Mutational Analysis of a Minibinder for an Archaeal UPF0235 Protein

A tryptophan in a loop, flanked by a glutamate and an arginine, was the most distinctive residue of the site on the target, the archaeal UPF0235 protein CXT67_07915. A helical minibinder of 65 residues was varied against this site.

Target sequence: MTAMTDINDVVTQSSSGDVSIAVELQPSSSTMGISGINEWRHRLQVKVTSPALKGAANQDLINLMSDFFGLPNSSVKLDSGAKDRRKRILLSDISLKLVIEKLEQYLANQYGSREGE

Starting binder sequence: SLSEKERQERIQDMFDGAKYEMANGSPDTKITATRIASLLEIMSEDQRLAFYPIFEAFVDAVFAQ

Predicted starting complex, target first:
Amino acid sequence: MTAMTDINDVVTQSSSGDVSIAVELQPSSSTMGISGINEWRHRLQVKVTSPALKGAANQDLINLMSDFFGLPNSSVKLDSGAKDRRKRILLSDISLKLVIEKLEQYLANQYGSREGE
Amino acid sequence: SLSEKERQERIQDMFDGAKYEMANGSPDTKITATRIASLLEIMSEDQRLAFYPIFEAFVDAVFAQ
């Protein structure tokens, strides 16, 4: 059964035109990157290696998203959840369509799927 | 401190997450999720809220797989 949460439940557009992403952050991970979707929480799963100390994990999240979307760090802001695993980030200077396309493409190409396409 | 809304959201999150993993998890995850759901059913509200960090550790373990 593939109970995939629609990316549109995870990624929304604010009234100002910024793109909002609901994130479930896993600090102190052995890997760094977008790992999938938390389907019952409707959040993008993101792993970072830094611990949840003094904002280190939050900064890893910002850097990772900046690199992933090709945005400067100033275009990636933590909107809520500074002390919570459930975070919301805001992206400026990128369209909702492009954010969705990049995420869908990346998730379709995750480990194990390269061999099938 | 947590609001009453936040408390009820955490409790519901644990039931929802356990139910999800019972249906979709690996064999070992399904067993653990079933046991978690059974414990949550007999817990008081205070016990459920105290259990929340342990539930989060379970979630972390699932994501590590």
């Amino acid at each position: 059964m593939t109970a995939m949460t629609d990316i549109n439940d995870v990624v929304t557009q604010s009234s100002s035109g910024d793109v909002s992403i609901a994130v479930e952050l896993q600090p102190s991970s052995s890997t760094m990157g977008i790992s999938g979707i938390n389907e019952w929480r409707h959040r993008l799963q993101v792993k970072v290696t830094s611990p949840a100390l003094k904002g280190a994990a939050n900064q890893d999240l910002i850097n990772l998203m900046s690199d992933f979307f090709g945005l400067p760090n100033s275009s990636v802001k933590l909107d809520s959840g500074a002390k919570d695993r459930r975070k919301r980030i805001l992206l400026s200077d990128i369209s909702l369509k492009l954010v969705i396309e990049k995420l869908e493409q990346y998730l379709a190409n995750q480990y194990g799927s390269r061999e099938g396409e | 401190s947590l609001s009453e809304k936040e408390r009820q959201e955490r409790i519901q999150d644990m039931f929802d997450g356990a139910k999800y993993e019972m249906a979709n998890g690996s064999p070992d995850t399904k067993i653990t999720a079933t046991r978690i759901a059974s414990l949550l059913e007999i817990m008081s509200e205070d016990q459920r809220l105290a259990f929340y960090p342990i539930f989060e550790a379970f979630v972390d373990a699932v994501f590590a797989q």

All structures and effects on binding were computed, and only experiments could confirm them. In the starting model, binder Tyr20, Phe55 and Val59 lay against target Trp40, while binder Asp13, Glu56 and Asp60 formed salt bridges with target arginines. Each variant was made from the best design so far, called the parent, and compared with it. Mutations always refer to the binder.

1. F63Q replaced a helix 3 phenylalanine that rested on target Asn38 and Gln45. The mutation left the design a stronger predicted binder, and it was carried forward. Gln63 kept the contact with Gln45. Binder Arg10 gained a salt bridge to target Asp84 and binder Asp60 met target Gln26, although binder Tyr52 lost its hydrogen bond to target Arg86. An amide may have suited this polar patch better than a phenyl ring.

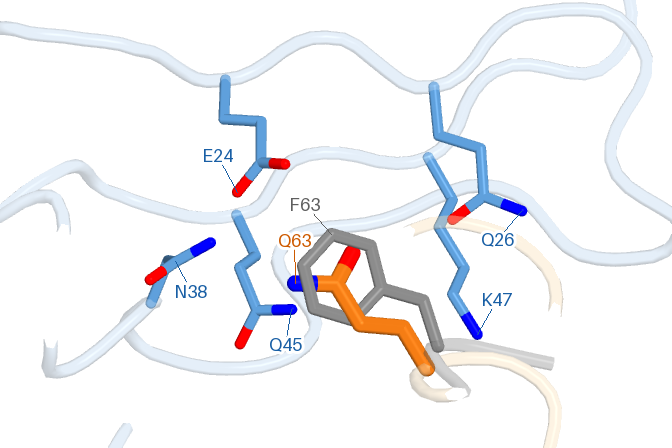
F63Q, with the old side chain in gray, the new one in orange, and target Glu24, Gln26, Asn38, Gln45 and Lys47 in blue. Only one of the repeated predictions is pictured each time, with dashes for its possible hydrogen bonds; only those that persist from model to model count as bonds in the text.

2. D16E, S44T and F55Y altered an aspartate that grazed target Trp40, a loop serine without steady target contact, and a phenylalanine packed against Trp40. Under these mutations, the interface was predicted to become much weaker. No reliable bound arrangement emerged. A hydroxyl at position 55 may have disturbed nonpolar packing, but its effect was not isolated.

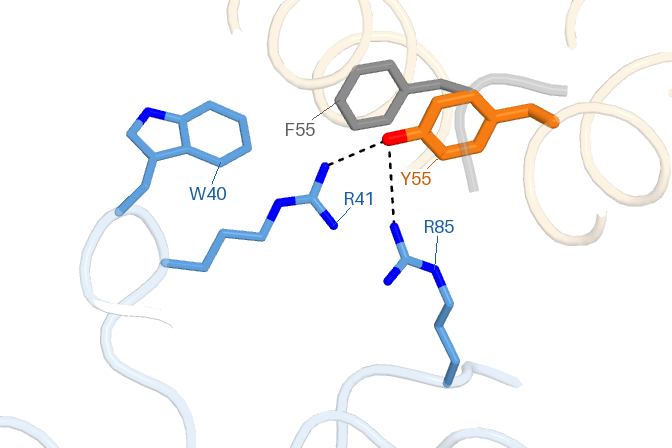
F55Y beside target Trp40, Arg41 and Arg85.

3. D60W removed a helix 3 aspartate that touched target Gln26 and paired with target Arg85. Once it was introduced, the modelled interaction weakened. Trp60 lay across target Glu24, Gln26, Gln45 and Lys47, but broader packing on such polar residues apparently did not repay the lost salt bridge.

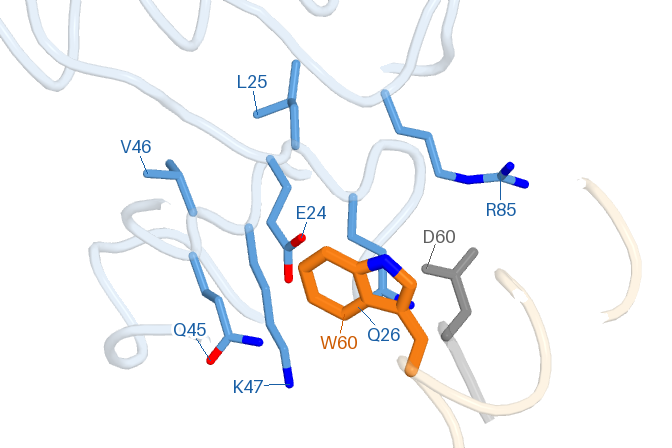
D60W among target Glu24, Gln26, Gln45, Lys47 and Arg85.

4. G17E, F55Q and E56N changed a glycine at the edge of target Trp40, the phenylalanine against that ring, and a glutamate paired with target Arg41 but close to target Glu24. Set against the parent, this variant was a far weaker predicted binder. It could not be placed with confidence, perhaps because the surface facing Trp40 became more polar just as a salt bridge was removed.

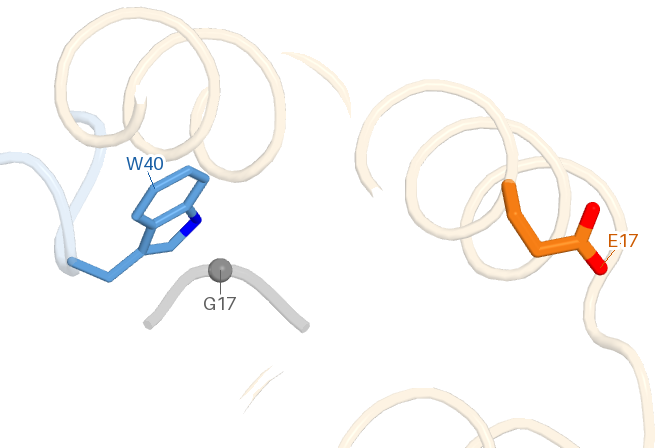
G17E near target Trp40, with the variant laid onto the parent's pose.

5. E6D, E9S and E21Y replaced helix 1 glutamates, of which Glu6 and Glu9 brushed target Arg86 and Glu21 brushed target Trp40. They left the design a much stronger predicted binder, and it became the parent. Asp6 made no steady contact, Ser9 hydrogen-bonded to Arg86, including through the backbone, and Tyr21 both packed against Trp40 and hydrogen-bonded to it. Elsewhere in the binder, Arg10 bonded to the backbone of target Lys83, Asp16 settled against Trp40, and Tyr52 regained its bond to Arg86. Turning marginal contacts into specific ones probably helped, though no single mutation could be credited.

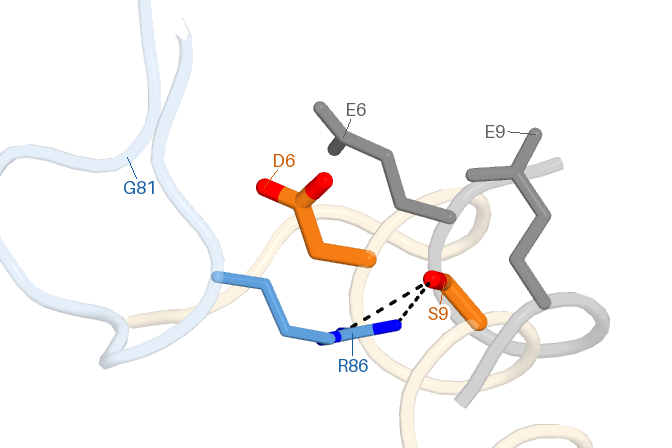
E9S and E6D with target Gly81 and Arg86.

6. R10E reversed the charge of a helix 1 arginine that bonded to the backbone of target Lys83 and paired with target Asp84, while lying near target Arg86. Under this mutation, the computed interface became far weaker. No dependable complex was found. Glutamate could not donate the backbone hydrogen bond and would likely repel Asp84, outweighing any attraction to Arg86.

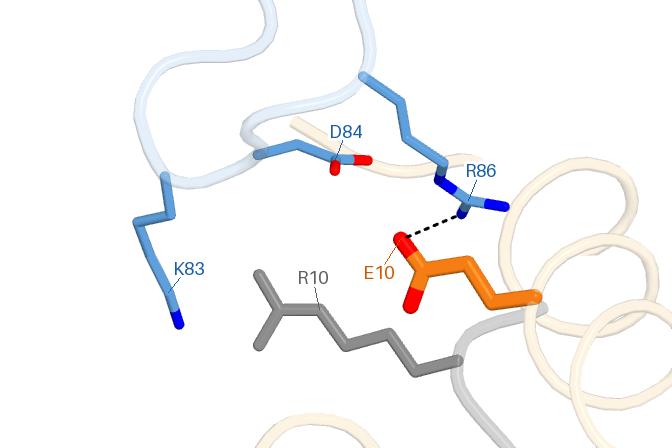
R10E beside target Lys83, Asp84 and Arg86.

7. S9Y exchanged the serine hydrogen-bonded to target Arg86 for a tyrosine. Once it was introduced, the predicted interaction weakened. Tyr9 leaned on Arg86 without those bonds. Binder Asp6 gained a salt bridge to Arg86, but binder Asp13 and Tyr52 lost their packing and hydrogen bond to it, respectively, and binder Arg10 released target Lys83. The bulky ring seemed to unsettle the surrounding polar network.

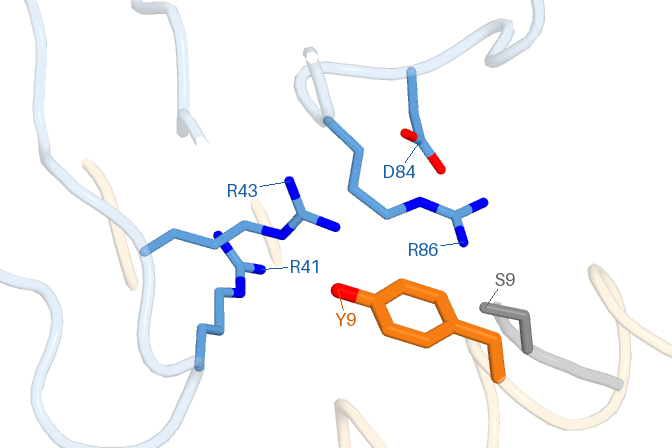
S9Y with target Arg41, Arg43, Asp84 and Arg86.

8. E56K replaced a helix 3 glutamate that, in this parent, lay against target Arg85. Compared with the parent, the variant was expected to bind far more weakly. Its position on the target was uncertain, and repulsion between the lysine and nearby target arginines was a plausible cause.

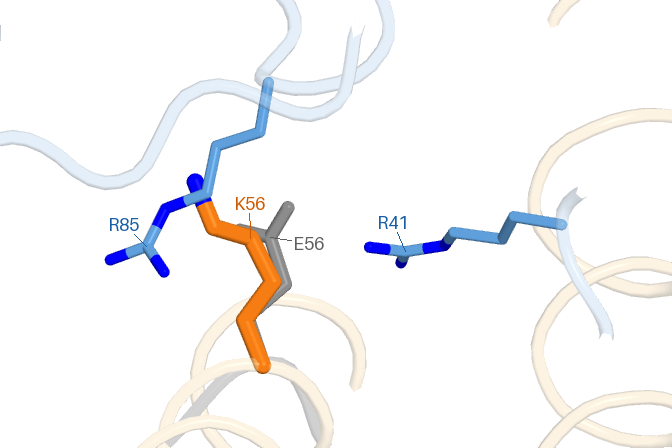
E56K near target Arg41 and Arg85, superimposed on the parent's pose.

9. N24D, V59L and Q63E changed an asparagine that skimmed target Met1, a valine against target Trp40, and a glutamine now hydrogen-bonded to target Glu24. Together they left a much weaker predicted binder. No convincing binding mode remained. Glu63 may have repelled Glu24, or the longer leucine may have crowded Trp40.

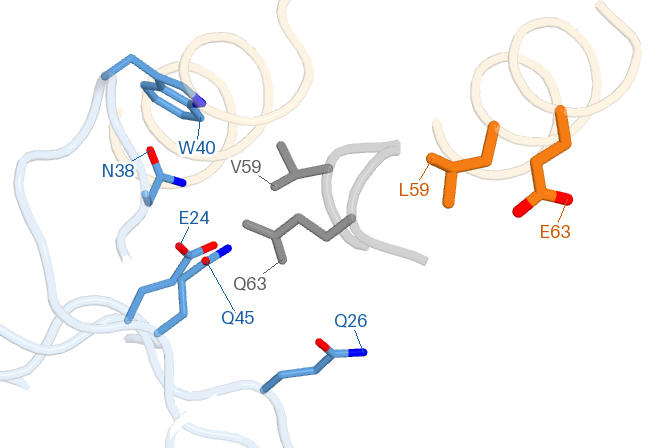
Q63E and V59L on the parent's pose, with target Glu24, Gln26, Asn38, Trp40 and Gln45.

10. D16L, Y21M and V59K each replaced a residue packed against target Trp40, with the tyrosine also supplying a hydrogen bond. Under these mutations, the modelled interface became much weaker. The complex was poorly defined. Losing the tyrosine and putting a charge in place of valine could both have contributed.

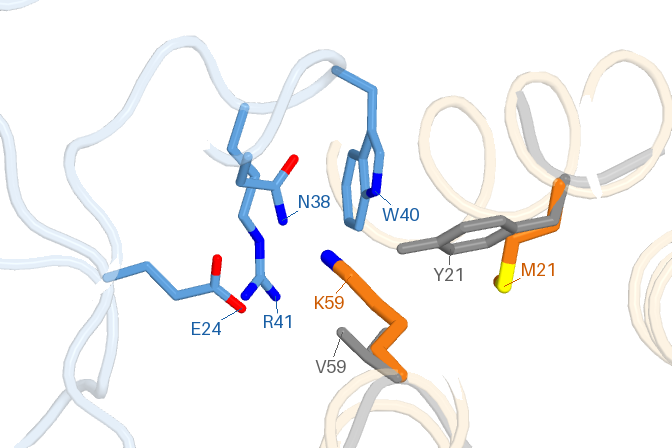
V59K and Y21M on the parent's pose, with target Glu24, Asn38, Trp40 and Arg41.

11. D13Q, D16W and Y20M altered helix 1 residues lining target Trp40. Asp13 also paired with target Arg41 and touched target Arg86, while Tyr20 reached target Glu39. Once these mutations were introduced, the predicted interaction weakened sharply. The binder had no trustworthy placement, possibly because a salt bridge and an aromatic contact were removed while position 16 grew bulkier.

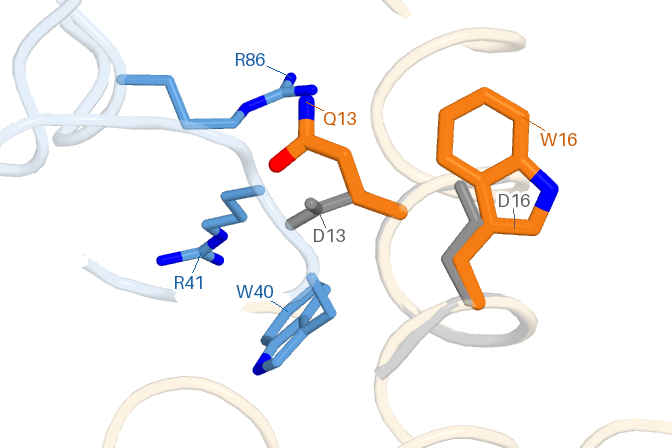
D13Q and D16W on the parent's pose, with target Trp40, Arg41 and Arg86.

12. Y21D, V59R and D60T replaced the tyrosine and valine contacting target Trp40 and the aspartate paired with target Arg85. Set against the parent, this variant was a far weaker binder in the calculations. Its contacts could not be assigned. Charged residues were probably poor substitutes around the indole ring, and threonine could not keep the salt bridge.

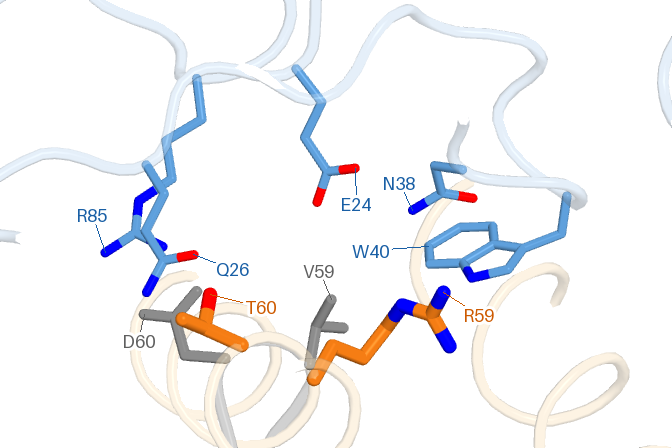
V59R and D60T on the parent's pose, with target Glu24, Gln26, Asn38, Trp40 and Arg85.

13. Y20E, N24D and E56Y changed the tyrosine on target Glu39 and Trp40, the asparagine just reaching target Met1, and the glutamate on target Arg85. They left the design with much weaker expected binding. No clear docking arrangement resulted. Among the possible causes, Glu20 removed an aromatic surface and may have repelled Glu39.

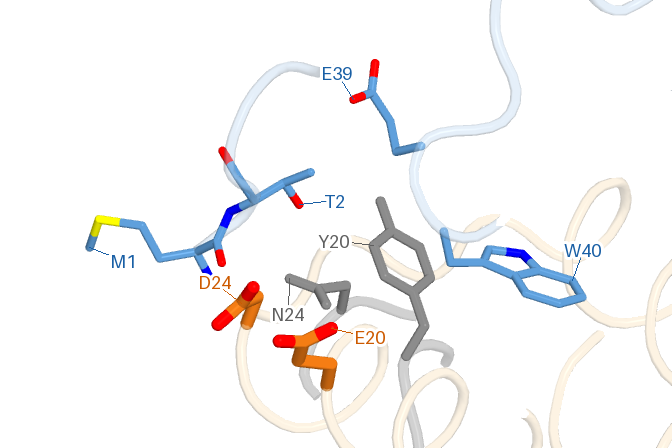
Y20E and N24D on the parent's pose, with target Met1, Thr2, Glu39 and Trp40.

14. V59A shortened the helix 3 valine packed against target Trp40. Under this mutation, the interface was predicted to become far weaker. Ala59 scarcely reached the ring, and binder Asp16 no longer packed there. Binder Tyr52 and Gln63 also lost their hydrogen bonds to target Arg86 and Glu24, respectively. The valine's methyl groups thus appeared to seat the tryptophan and steady more distant contacts.

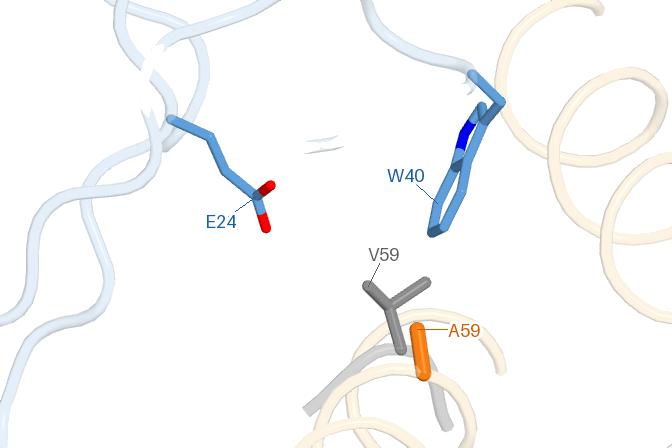
V59A beside target Glu24 and Trp40.

15. Y20H, N24Y and Y52H replaced the tyrosine against target Glu39 and Trp40, the asparagine near target Met1, and the tyrosine bonded to target Arg86. Once they were introduced, the computed interaction weakened greatly. His20 retained Trp40 but not Glu39, Tyr24 rested on Met1, and His52 had no stable contact. The smaller rings apparently gave up more than the new packing supplied.

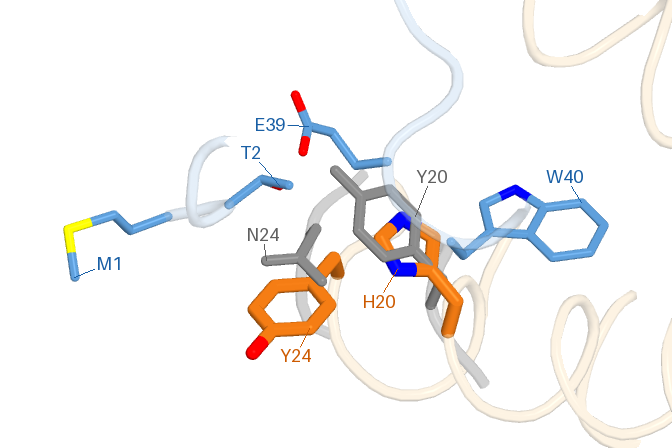
Y20H and N24Y with target Met1, Thr2, Glu39 and Trp40.

16. Y20L changed only the tyrosine lying on target Glu39 and Trp40. Relative to the parent, the variant was a much weaker predicted binder. It yielded no credible complex, suggesting that hydrophobicity alone was insufficient and that the tyrosine's flat ring or longer reach mattered.

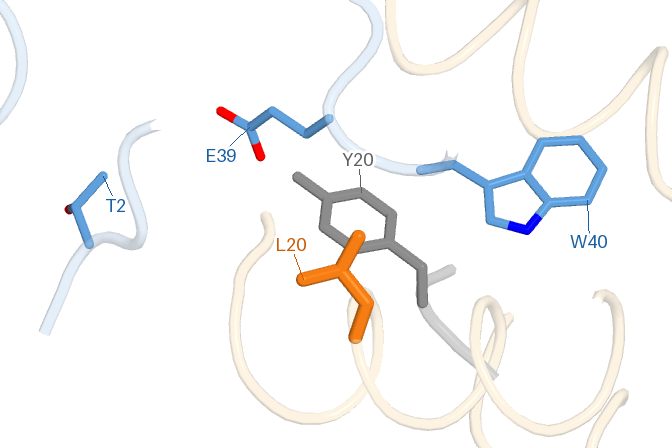
Y20L beside target Thr2, Glu39 and Trp40.

17. S9E and Y21E restored the original glutamates in place of residues hydrogen-bonded to target Arg86 and Trp40, respectively, while A57K changed a helix 3 alanine without steady target contact. The mutations left a far weaker predicted binder. The glutamates only grazed those partners, and Lys57 found none. Binder Arg10 lost its bond to target Lys83, and binder Asp13 and Asp16 lost packing on Arg86 and Trp40. This suggested that Ser9, Tyr21 or both underlay the gain in variant 5, although Lys57 could also have had an effect.

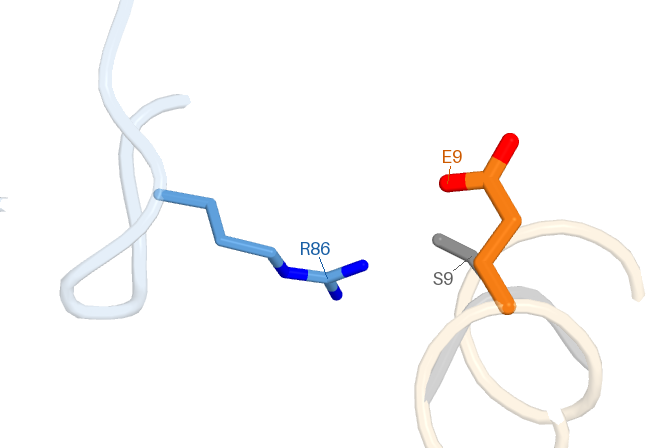
S9E beside target Arg86.

18. R10K, N24Y and Q63A replaced the arginine engaging target Lys83 and Asp84, the asparagine near target Met1, and the glutamine bonded to target Glu24. Under these mutations, the modelled interface became much weaker. Lys10 only brushed target Asp84 and Arg86, Tyr24 lay on Met1, and Ala63 had no lasting contact. Positive charge alone may not have replaced arginine's hydrogen-bonding geometry, though the other mutations could share responsibility.

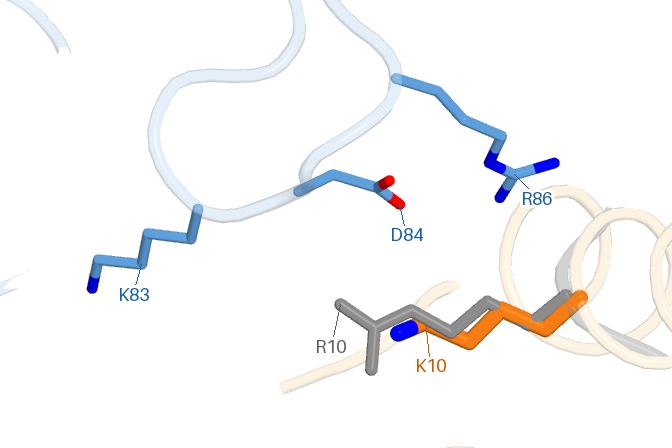
R10K with target Lys83, Asp84 and Arg86.

19. G17K added a long, charged side chain where a helix 1 glycine lightly touched target Trp40. Once it was introduced, the predicted interaction weakened severely. No well-supported complex remained. Glycine had probably left room for the indole, an inference consistent with the earlier variant containing G17E.

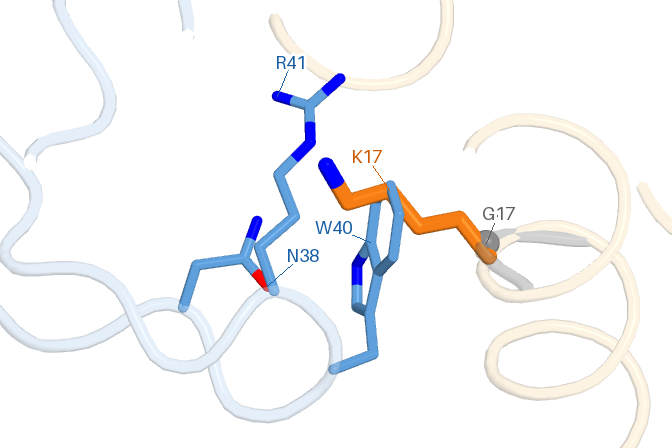
G17K on the parent's pose, with target Asn38, Trp40 and Arg41.

The best design overall was variant 5, which carried E6D, E9S, E21Y and F63Q. It was predicted to bind far more strongly than the starting design, and its interface was modelled with confidence.

Final binder sequence: SLSEKDRQSRIQDMFDGAKYYMANGSPDTKITATRIASLLEIMSEDQRLAFYPIFEAFVDAVQAQ

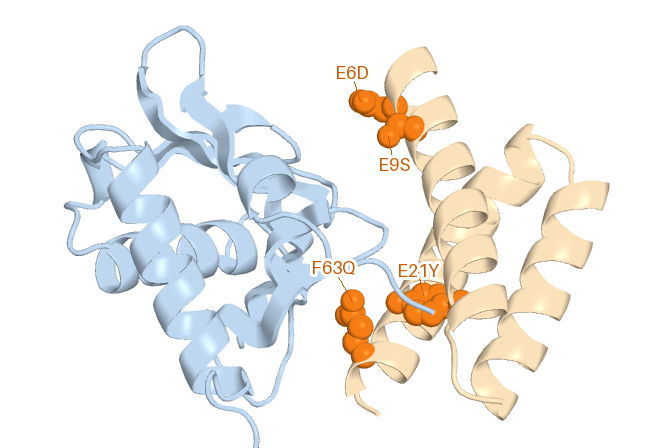
The final complex, with the target in pale blue, the binder in pale orange, and side chains that differ from the start as orange spheres.

The predictions favored, above all, a close-fitting pocket for target Trp40 between binder helices 1 and 3. It was lined by Tyr20, Tyr21, Phe55 and Val59, with Asp13 and Asp16 also touching the tryptophan and Gly17 apparently leaving space. Single mutations supported tyrosine at 20, valine at 59 and glycine at 17, whereas the evidence for the others came from combined changes.

Around this pocket, the predictions favored polar side chains matched to the target's charges. On helix 1, these were a small hydrogen-bonding residue at 9 for target Arg86, arginine at 10 for target Lys83 and Asp84, and aspartate at 13 for target Arg41. On helix 3, they were tyrosine at 52 for target Arg86, acidic residues at 56 and 60 beside target Arg85, and a neutral amide at 63 for target Glu24. They disfavored reversing the charge at 10 or 56, filling the space at 17, shrinking the side chain at 20 or 59, and trading the polar bonds at 9 or 60 for aromatic bulk.